Interviewer: How does the starting design sit on its target, a VRR-NUC domain-containing protein from Dhillonvirus?

Target sequence: MTPEGKIQSHLMKLVKAVGGFCRKVAWEGRAGAPDLIIIINGKIVFVEVKRPGGKPKPHQVREHERMARRGADVRVIDNIADCDLLVAELVA

Starting minibinder: GKEEKDDEYKLVLVLPDGNGDPLRMVLTAKQIAEIGEAEIPGYDHSKENKQKALIIAMIEALEEAMKKSKSPELKEEAKEMKAALEKALKAKQ

The two are predicted to dock like this:
Amino acid sequence: MTPEGKIQSHLMKLVKAVGGFCRKVAWEGRAGAPDLIIIINGKIVFVEVKRPGGKPKPHQVREHERMARRGADVRVIDNIADCDLLVAELVA
Amino acid sequence: GKEEKDDEYKLVLVLPDGNGDPLRMVLTAKQIAEIGEAEIPGYDHSKENKQKALIIAMIEALEEAMKKSKSPELKEEAKEMKAALEKALKAKQ
């Protein structure tokens, strides 16, 4: 399992543990869109998981911003601790 | 053109084995804005109201896509996702 895959698996397990909804999804025709949707406590976020130290490329940032203008909450996560912080934020 | 492609979202549900037709939610920025104006009293373009409009648009797109799907498994996953979106919408009241 890749470092990215370990982080994603941890996040999905946390969301399930708090009774949230989490699924990998695909986006046709869009490069840079995040492939994880999370719904907890009336909040919906889309998450891009990166390996540790990874950052979104400029075209990914641009796509995330386009999504945000349409109402999406887009997050980038590259470590286990930030998974914990995100889920704690969403359940608060 | 590029701007037209950037206005369209095709969020796709597939079975793990990739068999069958995928279930596609097709949304555009225009549809999301129109739904917000029609469904949210006093709609403005705030982040919270845009998110509410997106949730409503996704629910409608799921319902439409479920009518076309021949996969009971994808329909069940879509129903679960729809229920989560409906719960999220109520929490924003």

Designer: Every structure and outcome here is computed rather than measured. The binder's first strand pairs with the target's backbone at A26 and E28. Its third and fourth helices cover a hydrophobic patch formed by target F21, I37, I39, I44 and F46. Binder D7, R24 and E77 form salt bridges with target R70, E28 and R23, respectively.

Interviewer: What happens with Q51L and E80W?

Designer: Binder Q51 rests against target I44, and E80 against target F21. Predicted binding is much weaker, and the mutant has no reliable pose. Extra hydrophobic bulk may fit poorly here, but neither change can be singled out. The starting design remains the parent sequence, the one each mutant is built on and compared with.

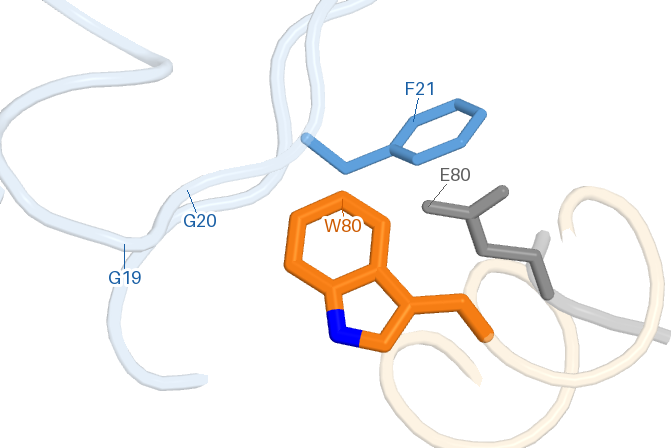
E80W near target F21, with the old side chain gray, the new one orange and target residues blue. These views use one predicted model apiece and draw its polar contacts as dashes; the text follows the consensus of the predictions, so the two can differ.

Interviewer: And L13R with R24Y?

Designer: Both are strand positions: L13 touches target R23, and binder R24 pairs its charge with target E28. The combination is predicted to be strongly deleterious and is dropped. No convincing pose emerges. Plausibly, placing one arginine beside another repels, while tyrosine cannot replace the salt bridge.

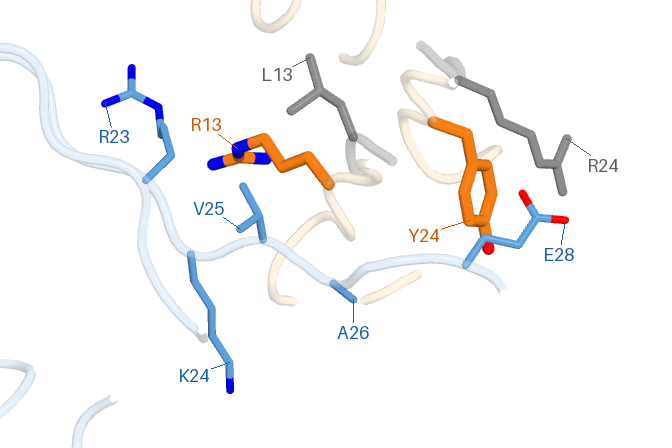
L13R and R24Y beside target R23, V25, A26 and E28.

Interviewer: What about V12I with K92R?

Designer: V12 forms a backbone hydrogen bond with target A26 and touches E28, while K92, in the fourth helix, grazes target G42. Predicted binding is weaker, so the parent sequence stays. I12 keeps valine's contacts and R92 bonds to the G42 backbone, but binder Q51 and M58 lose target I44 as L85 reaches it. That rearrangement may outweigh the new bond.

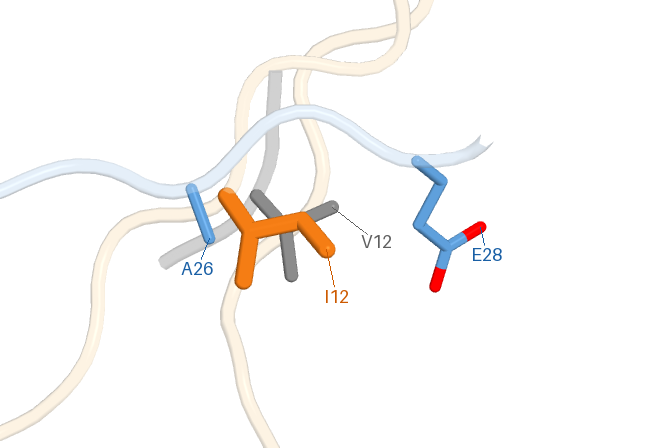
V12I next to target A26 and E28.

Interviewer: How does A33R fare?

Designer: A33, in the second helix, has no lasting contact with the target. The change is predicted to be beneficial, and this mutant becomes the parent sequence. R33 makes no steady contact either, so the effect seems indirect. Binder Y9 leaves target W27, reaches R66 and hydrogen-bonds to E63, while V12 now pairs with the backbone of target E28. Why arginine prompts this is unclear.

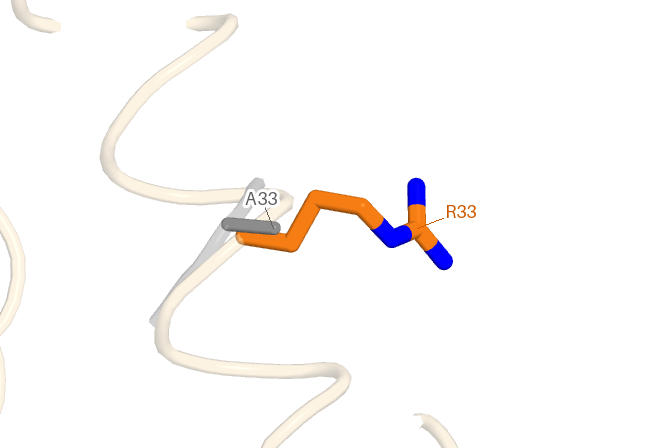
A33R, with no target residue close enough to be drawn.

Interviewer: What do V12A and K87E do?

Designer: V12 lies against target E28 as well as bonding to it, and K87, in the fourth helix, brushes target G42. This pair weakens predicted binding and is set aside. A12 pairs with target A26 instead, E87 has no steady partner, and binder Y9 loses target R70. Alanine favors strands less than valine does, which may contribute, though K87E could too.

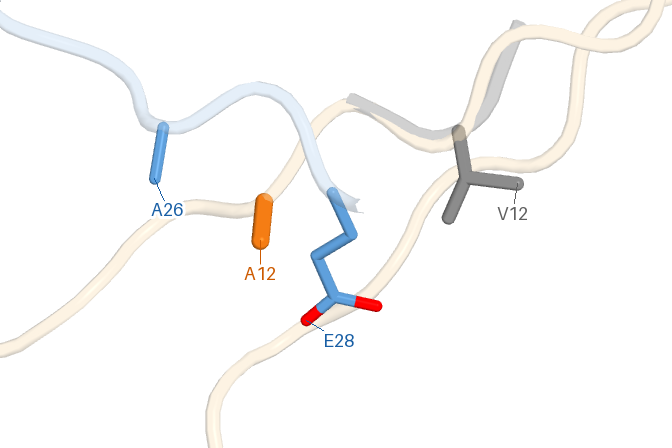
V12A near target A26 and E28, with the old binder overlaid on the new pose.

Interviewer: And V14I alone?

Designer: In this parent sequence, V14 pairs with the backbone of target A26 and touches E28. Predicted binding is far weaker, so valine stays. The pose shifts, I14 only skims A26, and the backbone bonds at binder positions 12 and 14 both disappear. The extra methylene group seems to unsettle the pairing in this setting.

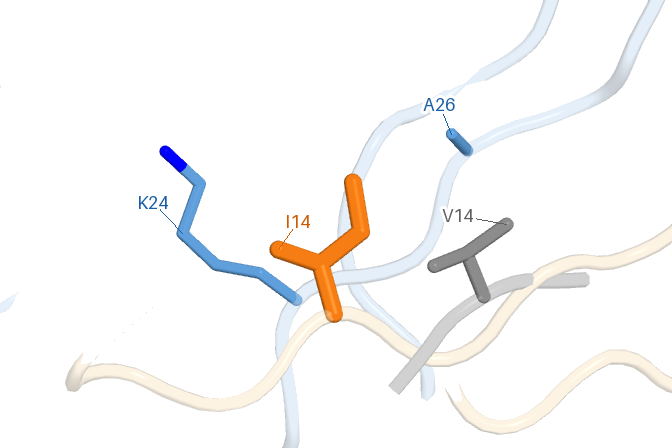
V14I near target K24 and A26, with the old binder overlaid on the new pose.

Interviewer: What comes of P16E?

Designer: P16 sits in the loop after the first strand, lightly touching target K24, V25 and A26. The change is predicted to be highly deleterious and is rejected. E16 finds no steady partner despite the basic residues nearby, and binder Q51 and M58 lose target I44. These contacts don't explain so large an effect.

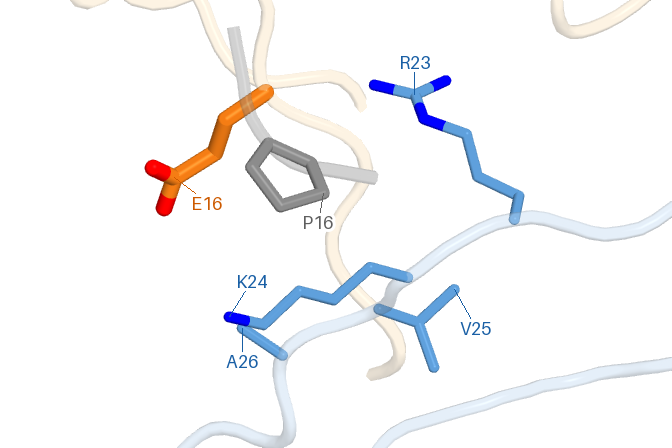
P16E near target R23, K24, V25 and A26.

Interviewer: Suppose K10P and V14I come together?

Designer: K10, in the first strand, makes a backbone hydrogen bond to target R30, and V14 pairs with target A26. The combination is predicted to be neutral, and the parent sequence stands. P10 loses its bond, but I14 keeps the pairing and adds target W27. Binder Y9 gives up target E63 and bonds to R70 through its backbone. Gains and losses may cancel, and isoleucine can evidently fit at 14.

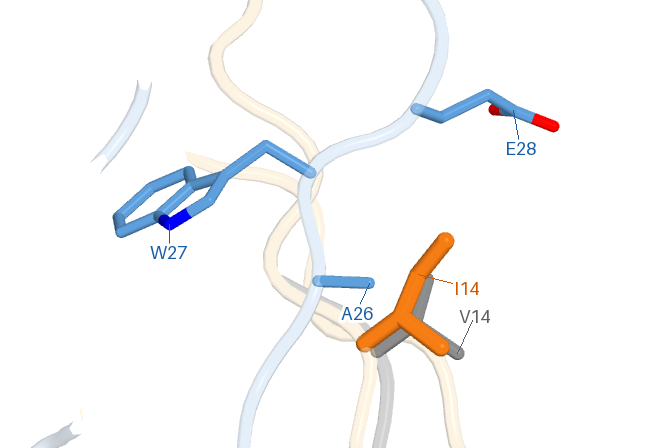
V14I beside target A26, W27 and E28.

Interviewer: What about Q51S?

Designer: Q51, in the third helix, lies against target I44 and G71. Predicted binding is essentially unchanged, and glutamine is kept. Serine retains only a faint contact with G71, which suggests that the long side chain contributes little.

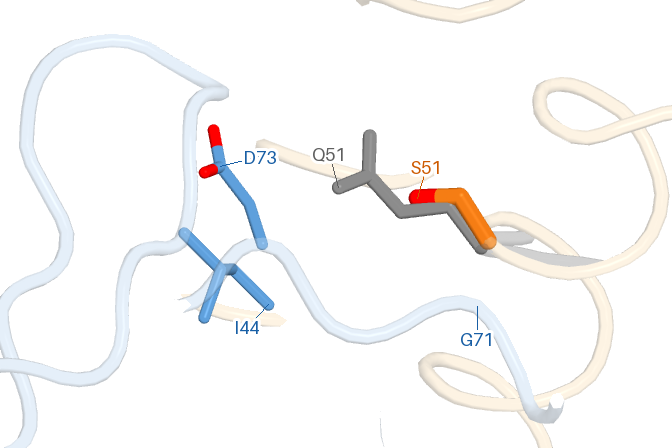
Q51S near target I44, G71 and D73.

Interviewer: And P16S with A91I?

Designer: P16 skirts target K24 through A26, and A91, in the fourth helix, just reaches target G42. Predicted binding is stronger, and both changes enter the parent sequence. S16 grazes target R23, while I91 settles against target N41 and G42. Isoleucine's greater reach over that loop is a plausible cause, but its effect cannot be separated from serine's.

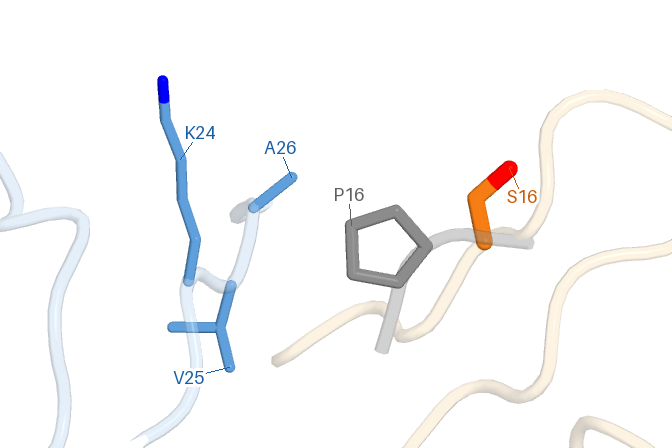
P16S near target K24, V25 and A26.

Interviewer: How do L11A and V14I behave together?

Designer: L11, in the first strand, contacts target W27 and M67, and V14 contacts A26 and E28. The pair is predicted to be neutral and is not adopted. A11 keeps W27 and trades M67 for R30, while I14 adds W27. Binder K10 loses its bond to target R30, and binder R24 no longer lies against E28, so the exchanges may balance.

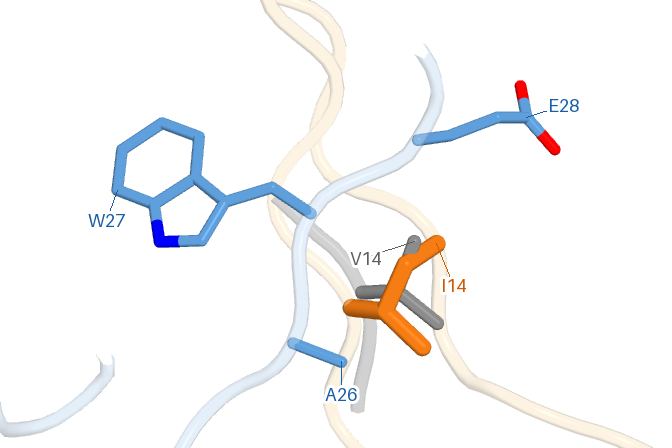
V14I with target A26, W27 and E28.

Interviewer: What if Y9N accompanies V14I?

Designer: Y9, in the loop before the first strand, nestles among target R30, R66 and R70 and hydrogen-bonds to E63. V14 pairs with target A26. Predicted binding is much weaker, and the mutant is discarded. N9 manages only a hydrogen bond to R70, whereas I14 keeps valine's contacts. An aromatic ring suits arginine neighbors, so its loss probably matters, although V14I may share the blame.

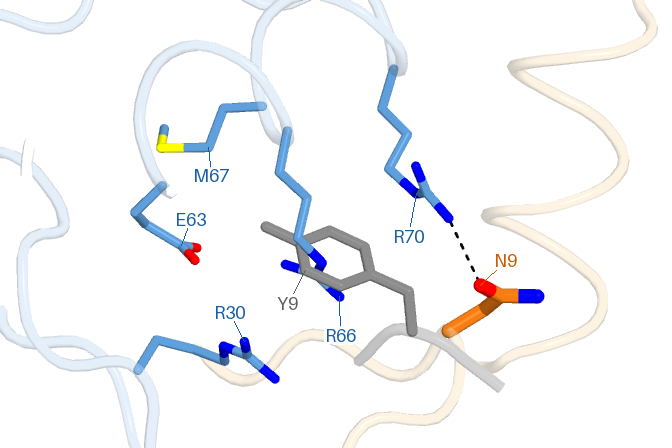
Y9N among target R30, E63, R66, M67 and R70.

Interviewer: And K10P by itself?

Designer: K10 has its backbone bond to target R30. The change is predicted to be strongly deleterious, so lysine remains. P10 makes only glancing contact with R30, and neighboring Y9 loses target R30, E63 and R66. Binder D6 and D7 gain salt bridges, apparently without compensating. Proline restricts the backbone and lacks an amide hydrogen, which may displace the tyrosine here.

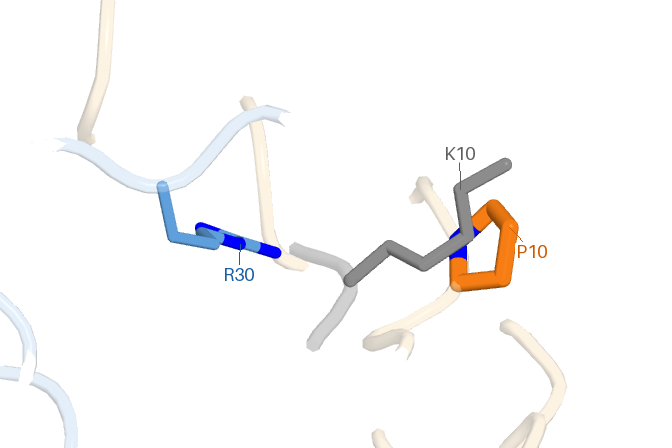
K10P beside target R30.

Interviewer: What does V14I do alone in this parent sequence?

Designer: V14 still pairs with target A26 and touches E28. Predicted binding is weaker, and the change is left out. I14 keeps the backbone bond but loses E28, and binder L11, R24 and Q51 lose contacts too. Isoleucine may nudge the strand. Since adding L11A makes this mutant neutral, alanine at 11 seems to offset the cost.

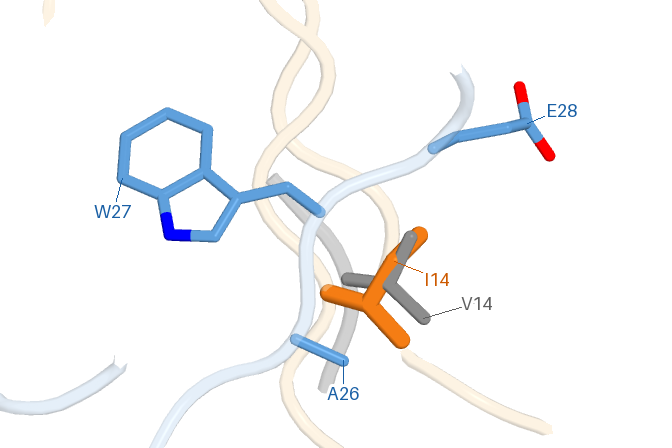
V14I near target A26, W27 and E28.

Interviewer: And K10P with V14I, now that S16 and I91 are present?

Designer: The original residues bond to target R30 and A26, respectively. This time predicted binding is far weaker, and neither change is kept. I14 holds its pairing, but P10 only brushes R30, and Y9 again loses target R30, E63 and R66. That resembles K10P alone, pointing to the proline. The same pair is neutral in the earlier parent sequence, so background matters.

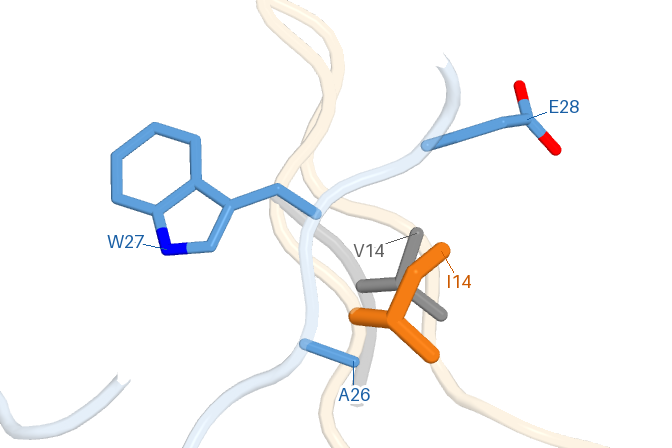
V14I alongside target A26, W27 and E28.

Interviewer: What about L11A with I55M?

Designer: L11 touches target W27 and M67, and I55, in the third helix, touches target I44. The pair is predicted to be beneficial and is carried into the parent sequence. A11 contacts W27 and R30, and M55 stays on I44. Binder L15 gains target V25, L54 gains F46, and K92 bonds to the G42 backbone. A smaller residue on the strand and a more flexible one on the helix may let the binder settle better, though neither is isolated here.

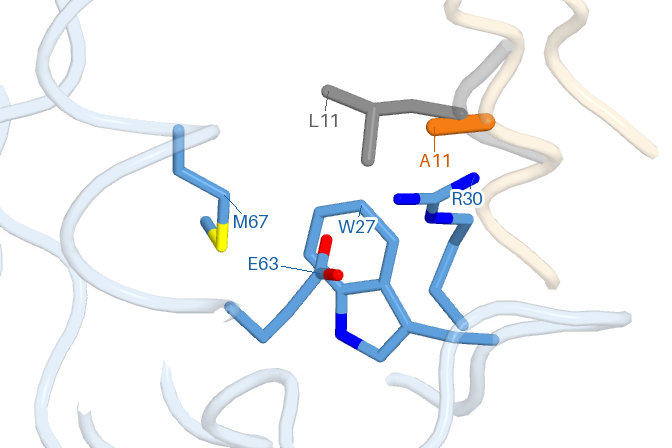
L11A near target W27, R30, E63 and M67.

Interviewer: How do K10P and E37K fare?

Designer: K10 now only grazes target R30, and binder E37, in the second helix, has no steady target contact. Predicted binding is weaker, so the parent sequence is retained. The new residues engage the target no more than the old ones. Binder D7 replaces D6 on target R70, and Y9 loses its bond to E63. That bond disappears in every K10P mutant, including the neutral one, so it cannot be the whole explanation.

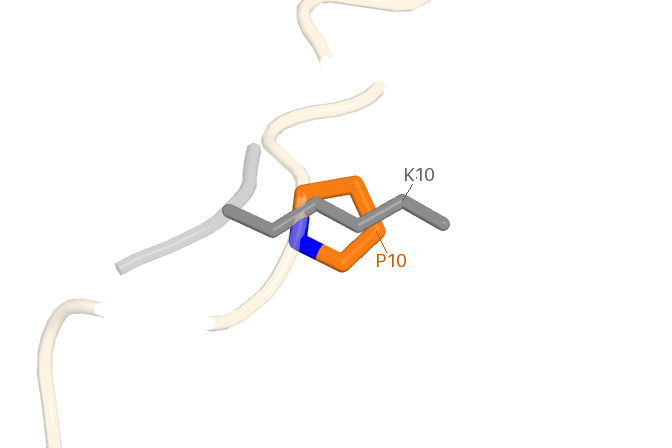
K10P, with no target residue near enough to be drawn.

Interviewer: Which design comes out best overall?

Designer: The one carrying L11A, P16S, A33R, I55M and A91I. Its predicted binding is much stronger than the starting design's, and its interface is modelled with confidence.

Final sequence: GKEEKDDEYKAVLVLSDGNGDPLRMVLTAKQIREIGEAEIPGYDHSKENKQKALMIAMIEALEEAMKKSKSPELKEEAKEMKAALEKALKIKQ

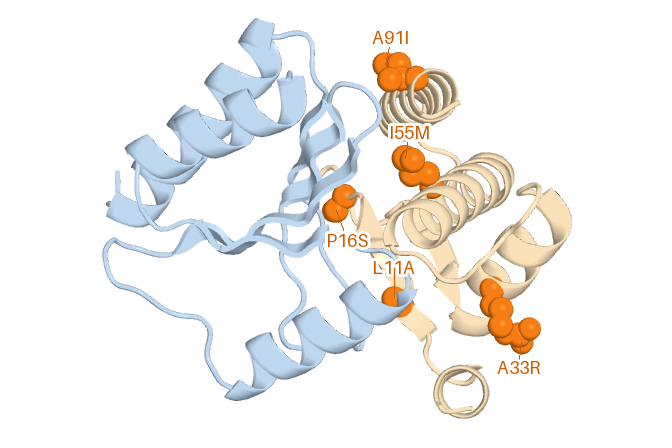
The whole final complex, with the target pale blue, the binder pale orange and side chains that differ from the start as orange spheres.

Interviewer: What does this target want from a binder?

Designer: The predictions favor a strand paired with target E28 and A26, with valine at binder positions 12 and 14. Alanine suffices at 11, and L13 covers target V25, W27 and I37. They also favor tyrosine at 9, among target R30, R66 and R70 and within reach of E63.

On the helices, hydrophobic side chains carry the interface: binder L54, M55 and M58 over target I44 and F46, M81, A84 and L85 over F21 and I39, and I91 against N41 and G42. Complementary charges surround these contacts, with binder D6 on target R70, R24 on E28 and E77 on R23. Arginine at 33 is favored despite making no steady contact, and position 51 tolerates serine.

The predictions argue against glutamate at 16 and, in most backgrounds, proline at 10 or isoleucine at 14. Y9N, and the pairs L13R with R24Y and Q51L with E80W, also look best avoided, although none of those changes appears on its own.